# Shaping a minibinder for a SpoVT-AbrB domain-containing protein

The target is a SpoVT-AbrB domain-containing protein from Eubacterium.

Target sequence: MRIKIRKRAQITIPGEIMQALLLKEGDELELTIKNRVICLTLVSETETKQRQKVSASKRESRVKSGMMPVPLVFLCFGGFSVYCHGVTMGVASKKAKELLALLLLQNGKPLSKKVIAELLWPNKMPQKSMACFYKTNQYLKNIPGFNEVLPLINSGGALSLDMSRIYSDINEFSQLLRQAPTIENRRRMLLLYQGRLFQNETFEWLSSQEAYFDMEYLEAAEWLIREYKSHNLIQEAQKYISLIFEE

Starting binder: MSESTRKKIERLIKREEKRFKESLDKFFEYLIKKIKNGKYEIPESTIEFLERLFKAFISKIRLIIISFA

In silico complex, binder last:
């Protein structure tokens, strides 16, 4: 989905996005800029999340509406979804998904091609695993529409993603984690964590990363609940308790 | 503490214990499989994963306590 910047720097949020996110005229959105990404967040985020959960489609409701177009959006908590220009993209190759997942977890840090090959094909000789890596990398470059937007950075023996040209819920979660805790940033972390990292994927290297994010999610939840209780906001604390334990 | 709250706490603790045991079983199955395949160097990340698994379980139990106490 695309929108144009109009006269006087105005944008129009499409009506289907307004309805999908339960936004209405007069609602306030907080505008932030992170690595060339414009983020628009509803000021009353708790009500928006509750309305979206009642509507029962958690996966696609995390995609921010009204943002400047970022061609690639990766949603990695609770599954593995790829959106190219707002349209769901299927990546049929399991190994190509694995390569993308590995690079996303680095949050833009370069990863050695040899290490990638060893992780993806641990039972192959090094020459064979490297050949498999190059075939997988070529497969990604040949997916129609994907090759024009996938911001791979090839630096000698290492590969990375240009995080300024994509959106990743992993990257946003990691950035919020590094901030001093506030009610706002910990609420956002809980919203992003819609389920286990790459849920239903069978990557052999996944278990430790899955556990890491689960631990950080639970620590954020504990902090938030304690913070609400310390301000005698028991109803807010109870809402998040119910959310976390799916009650 | 009310009877309904006690039952809720018991249910949540039992659920998290079961989930923890399942995760632990999967971890040991993975480790045994690596040993059988002749890959017996245990990387540092394996120990780190085990530590994180225990920390996540402890955090779940702590969260139940602070949420309903």
């Amino acid at each position: 989905m695309r929108i144009k910047i109009r006269k006087r720097a105005q944008i129009t949020i499409p009506g289907e996005i307004m309805q999908a996110l339960l936004l209405k005229e007069g609602d306030e959105l907080e505008l932030t800029i992170k690595n060339r990404v414009i983020c628009l967040t509803l000021v009353s985020e708790t009500e928006t999340k509750q309305r979206q959960k009642v509507s029962a489609s958690k996966r696609e409701s995390r995609v921010k509406s009204g943002m400047m177009p970022v061609p690639l959006v990766f949603l990695c908590f609770g599954g593995f979804s790829v959106y190219c220009h707002g349209v769901t993209m299927g990546v049929a190759s399991k190994k190509a998904k694995e390569l993308l997942a590995l690079l996303l977890l680095q949050n833009g840090k370069p990863l050695s091609k040899k290490v990638i090959a060893e992780l993806l094909w641990p039972n192959k000789m090094p020459q064979k695993s490297m050949a498999c890596f190059y075939k997988t990398n070529q497969y990604l470059k040949n997916i129609p529409g994907f090759n024009e937007v996938l911001p791979l950075i090839n630096s000698g023996g290492a590969l990375s993603l240009d995080m300024s040209r994509i959106y990743s819920d992993i990257n946003e979660f990691s950035q919020l984690l590094r901030q001093a805790p506030t009610i706002e940033n910990r609420r956002r972390m809980l919203l992003l964590y819609q389920g286990r990292l790459f849920q239903n994927e069978t990557f052999e290297w996944l278990s430790s990363q899955e556990a890491y994010f689960d631990m950080e999610y639970l620590e954020a939840a504990e902090w938030l609940i304690r913070e609400y209780k310390s301000h005698n906001l028991i109803q807010e604390a109870q809402k998040y308790i119910s959310l976390i334990f799916e009650e | 503490m009310s009877e309904s709250t006690r039952k809720k706490i018991e249910r949540l603790i039992k659920r998290e214990e079961k989930r923890f045991k399942e995760s632990l079983d999967k971890f040991f199955e993975y480790l045994i499989k690596k040993i059988k395949n002749g890959k017996y160097e245990i990387p540092e990340s394996t120990i780190e994963f085990l530590e994180r698994l225990f920390k996540a379980f402890i955090s779940k139990i702590r969260l139940i306590i602070i949420s309903f106490a």

Every structure and outcome here comes from prediction, and none has been measured.

## The surface around target Ala211

Problem: What does Arg52Tyr, in the binder's second helix, do to the starting design?

Solution: It is predicted to stabilize the complex greatly and becomes the baseline. The starting binder cannot be placed reliably, whereas Tyr52 settles against target Ala211, Tyr212 and Met215. This largely nonpolar patch probably suits an aromatic ring better than a charged side chain.

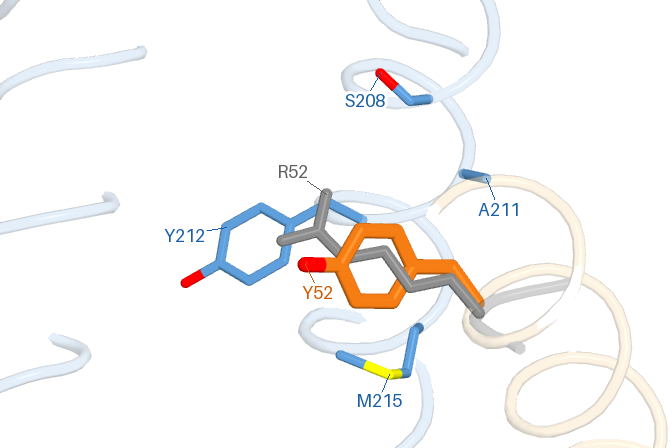
Arg52Tyr beside target Ala211, Tyr212 and Met215, with the old side chain gray, the new one orange and target residues blue. Dashes in these pictures mark polar contacts in a single prediction; some don't hold up in repeat predictions, and the text doesn't count them.

Problem: How does Phe49Leu, a turn earlier in that helix, compare?

Solution: It scores about level with the baseline and is not kept. Leucine retains the ring's contacts with target Ser207 and Ser208 but not Ala211, and binder Ala56 leaves target Met215. These losses appear tolerable.

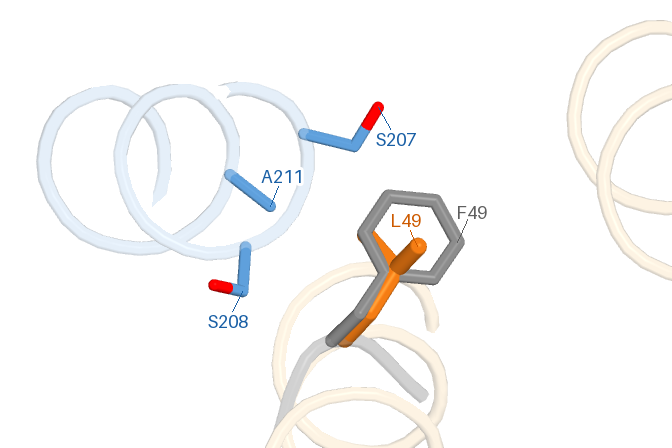
Phe49Leu with target Ser207, Ser208 and Ala211.

## Along the binder's second helix

Problem: Farther along the helix, what follows from Leu63Phe?

Solution: The variant is far less likely to bind, by the model. Leu63 nestles among target Leu218, Ala221, Glu222 and Phe245, but with phenylalanine no dependable complex emerges. The rigid ring may fit poorly in this binding arrangement.

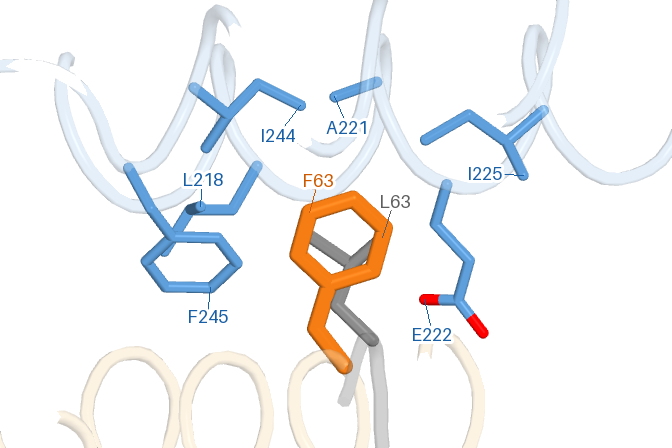
Leu63Phe among target Leu218, Ala221, Glu222 and Phe245.

Problem: What is the effect of Ser45Gln + Ser59Trp + Lys60Trp?

Solution: The combination is computed to be strongly unfavorable. In the baseline, Ser45 grazes target Ser208, while Ser59 and Lys60 rest on target Leu218. The variant has no trustworthy placement. Adjacent tryptophans could crowd Leu218, though no mutation is tested alone.

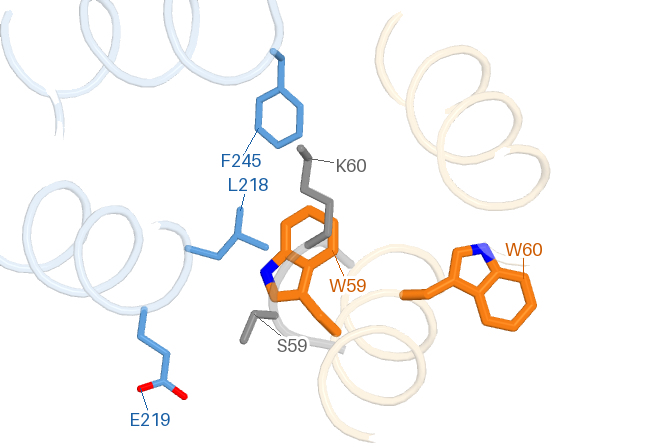
Ser59Trp + Lys60Trp overlaid on the baseline's pose, near target Leu218, Glu219 and Phe245.

Problem: Ala56Tyr replaces a methyl group with a large aromatic side chain. Does it matter?

Solution: The score hardly moves, and alanine stays. Ala56 touches target Met215, whereas tyrosine reaches target Asp214 and Leu218, and binder Leu63 loses target Ala221. There seems to be room for a ring but no net benefit.

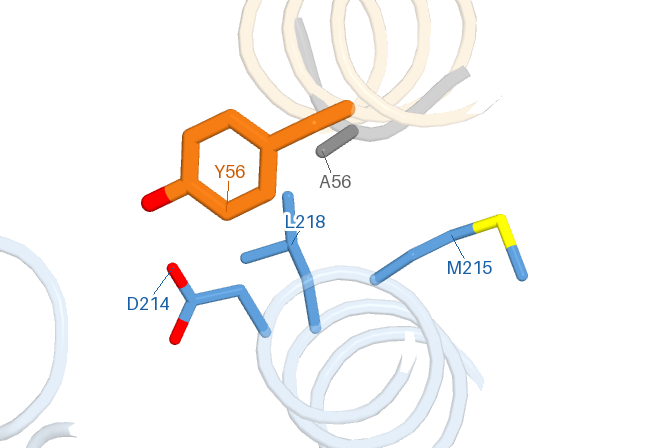
Ala56Tyr with target Asp214, Met215 and Leu218.

Problem: How does Arg19Val + Phe49Val + Ile64Val, spread over both binder helices, fare?

Solution: It scores below the baseline. Position 19 has no lasting target contact either way, and position 64 stays on target Phe245. Val49 keeps target Ser208 but gives up Ser207 and Ala211, the latter now met by binder Leu53. Valine's short reach at 49 is a plausible but unproven cause.

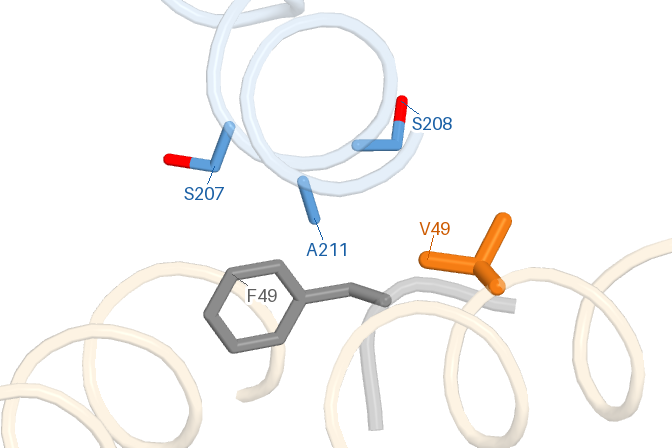
Phe49Val beside target Ser207, Ser208 and Ala211.

## Around target Met215

Problem: What happens when Lys55Val removes a charge from the second helix?

Solution: The mutation is predicted to destabilize the complex. Both side chains lie against target Met215, so the contacts do not explain the result. Valine's weaker preference for helices might contribute.

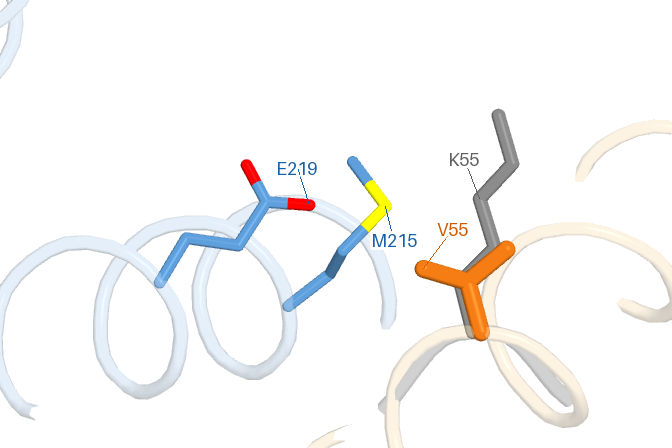
Lys55Val near target Met215 and Glu219.

Problem: Where does Arg15Trp + Tyr52Asn + Lys55Leu stand?

Solution: It is inferior by the score. Asn52 holds target Ala211 and Tyr212 but misses Met215, which Leu55 still touches. Trp15 loses arginine's glancing contact with the target's C-terminus. The salt bridge to target Glu247 passes from binder Arg11 to Lys8, binder Ile66 meets target Ile225, and binder Arg19 nears the similarly charged target Arg196. Losing the ring may matter, but these effects cannot be separated.

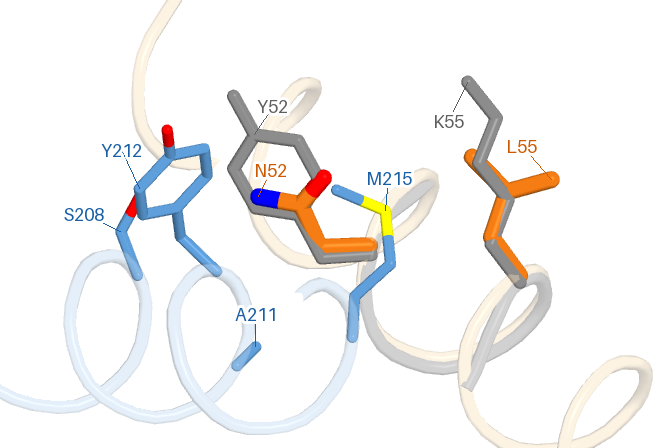
Tyr52Asn + Lys55Leu with target Ala211, Tyr212 and Met215.

Problem: Arg11Lys + Tyr52Met preserves a positive charge and swaps a ring for a flexible nonpolar chain. What results?

Solution: This variant scores far below the baseline. Arg11 pairs with target Glu247 and Tyr52 covers the target's Met215 patch, but the mutated binder finds no reliable position. That fits a preference for an aromatic at 52, although Lys11 may share the blame.

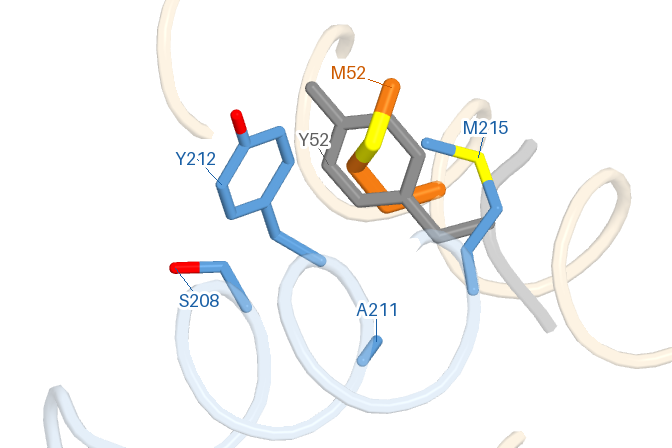
Tyr52Met with target Ala211, Tyr212 and Met215.

## The target's C-terminal end

Problem: What does Ile64Trp + Ser67Trp do near the end of the binder?

Solution: The pair is computed to be unfavorable. Position 64 still meets target Phe245, and position 67 adds Phe245 to its contact with target Ile241. Elsewhere, binder Lys33 and Asn37 gain polar links to target Glu204 and Asn123, and binder Leu63 trades target Ala221 for Ile244. Binder Arg11 loses its salt bridge, and binder Phe68 leaves Ile241. The bulk seems to rearrange the interface without improving the fit.

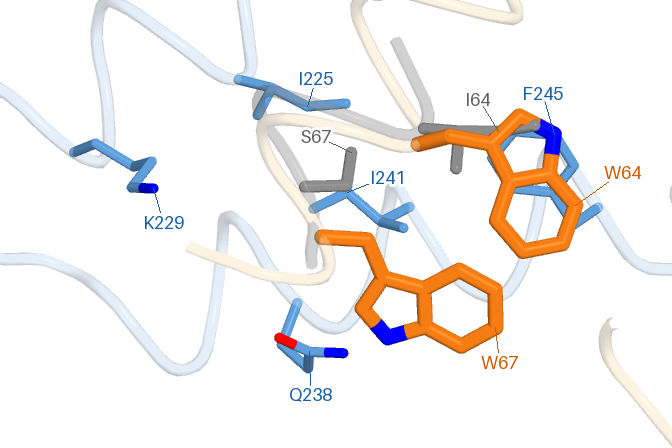
Ile64Trp + Ser67Trp near target Ile241 and Phe245.

Problem: How does the design respond to Arg11His in the first helix?

Solution: It is about as likely to bind, by the model, and arginine is retained. Histidine only brushes target Glu247 in place of the salt bridge, while binder Arg15 comes to rest on that glutamate. Either the bridge is dispensable or Arg15 may compensate.

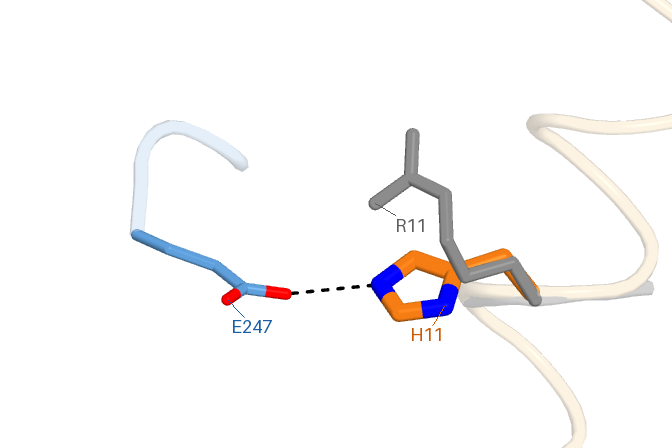
Arg11His beside target Glu247.

## Between target Leu218 and Phe245

Problem: What comes of shortening a side chain with Leu63Ala?

Solution: It is predicted to destabilize the complex severely. Without leucine's packing against target Leu218, Ala221, Glu222 and Phe245, the binder cannot be placed with confidence. A methyl group is probably too small to fill this site.

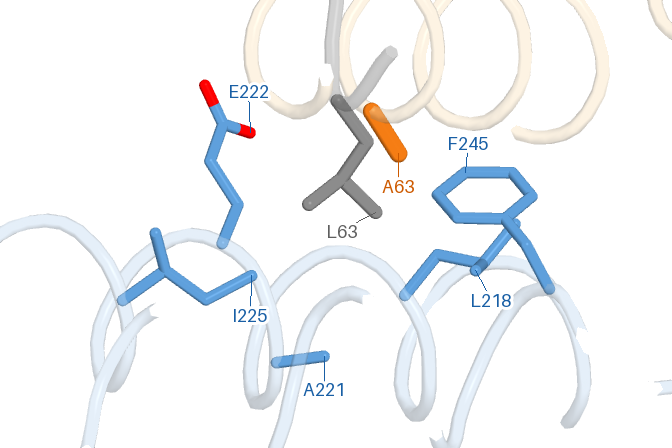
Leu63Ala among target Leu218, Ala221, Glu222 and Phe245.

Problem: How does Ser59Val + Lys60Arg compare with the baseline, which still carries only Arg52Tyr?

Solution: It scores above the baseline and replaces it. Both positions remain on target Leu218, while Val59 adds target Glu219 and Arg60 forms a salt bridge with target Asp214. Binder Leu63 and Ile66 lose target Ala221 and Glu222, respectively. Extra nonpolar packing, the charge pair or both may account for the gain.

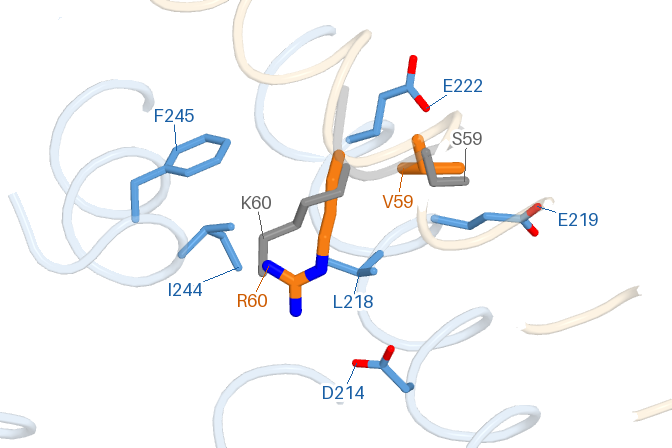
Ser59Val + Lys60Arg with target Asp214, Leu218 and Glu219.

Problem: From this baseline, what does Arg60Trp + Ser67Phe do?

Solution: Binding becomes much less likely, by the model. Arg60's contacts with target Asp214 and Leu218, and Ser67's with target Ile241, give way to an uncertain placement. Both variants containing Trp60 end this way, which casts suspicion on it without isolating it.

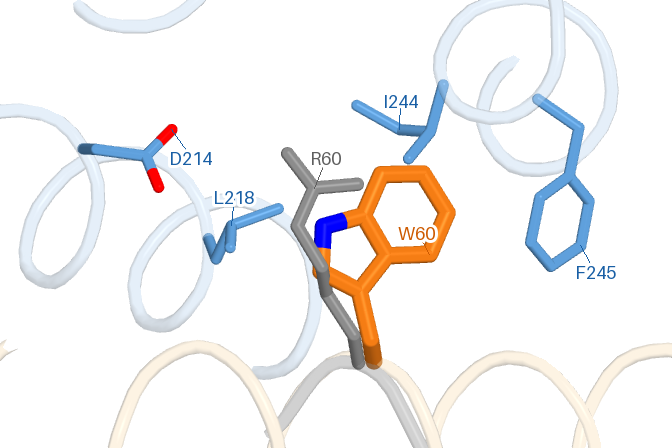
Arg60Trp near target Asp214, Leu218, Ile244 and Phe245.

Problem: What is the outcome of Arg62Met + Leu63Met + Ser67Ala?

Solution: It is far inferior by the score. Met62 only skims target Glu222 and Arg226, giving up arginine's salt bridge to the glutamate. Met63 keeps target Phe245 but trades Glu222 for Ile244, Ala67 stays on target Ile241, and binder Ile66 leaves Arg226. The looser hold on Glu222 may outweigh any relief from repulsion between the arginines.

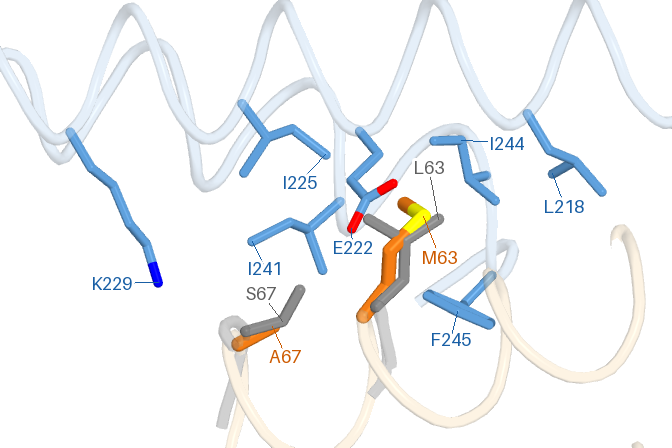
Leu63Met + Ser67Ala near target Glu222, Ile241, Ile244 and Phe245.

Problem: Tyr52Trp + Leu63Tyr + Ser67Tyr enlarges side chains along the second helix. How does it fare?

Solution: It is computed to be favorable and becomes the baseline. Trp52 keeps target Ala211, Tyr212 and Met215. Tyr63 retains target Glu222 and Phe245 and adds Ile225 and Ile241, while Tyr67 stays on Ile241 and hydrogen-bonds to target Lys229.

The binder also shifts. Its Tyr30 reaches target Pro122 and the backbone of Leu119, and its Arg19 approaches target Arg196. It loses the Arg11 salt bridge and the packing of Ala56 on target Met215 and Arg62 on target Glu222. The shift may explain why a ring fits at 63 here when phenylalanine alone does not, but no single mutation can claim the gain.

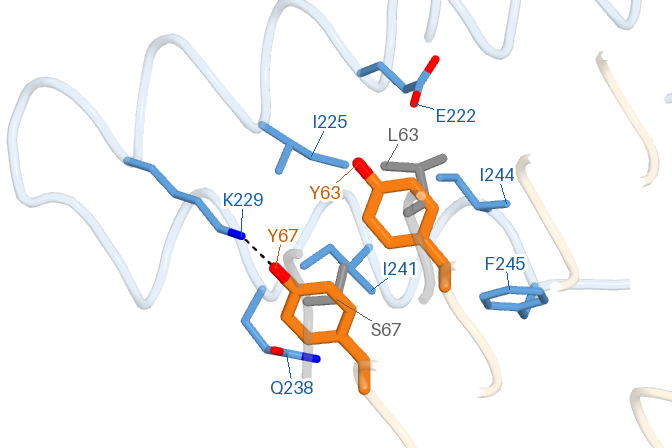
Leu63Tyr + Ser67Tyr with target Glu222, Ile225, Lys229, Ile241 and Phe245.

## The whole interface

The best design overall carries Arg52Trp + Ser59Val + Lys60Arg + Leu63Tyr + Ser67Tyr. It scores far above the start and has a confidently predicted interface.

Final binder: MSESTRKKIERLIKREEKRFKESLDKFFEYLIKKIKNGKYEIPESTIEFLEWLFKAFIVRIRYIIIYFA

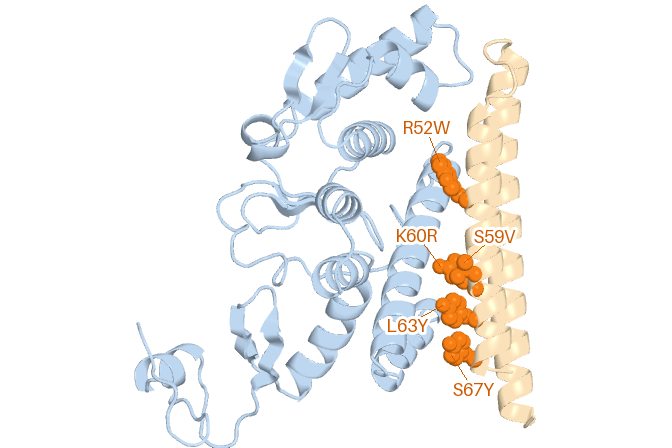
The final complex, with the target pale blue, the binder pale orange and side chains that differ from the start as orange spheres.

The predictions favor a second helix that combines nonpolar packing with complementary charges. Binder position 52 does best with an aromatic against target Ala211, Tyr212 and Met215. Position 63 needs a substantial, well-fitted side chain near target Glu222 and Phe245: leucine, or tyrosine alongside Trp52 and Tyr67. Between these anchors, binder Val59 and Arg60 cover target Leu218, and binder Lys55, Arg60 and Arg62 pair with target Glu219, Asp214 and Glu222, respectively.

The binder tolerates His11, Leu49 or Tyr56. The predictions argue against Arg52, Val55, and a lone change to alanine or phenylalanine at 63. Less certainly, because the mutations come in combinations, they disfavor Val49, asparagine or methionine at 52, methionines at 62 and 63, and tryptophans at 59, 60, 64 and 67.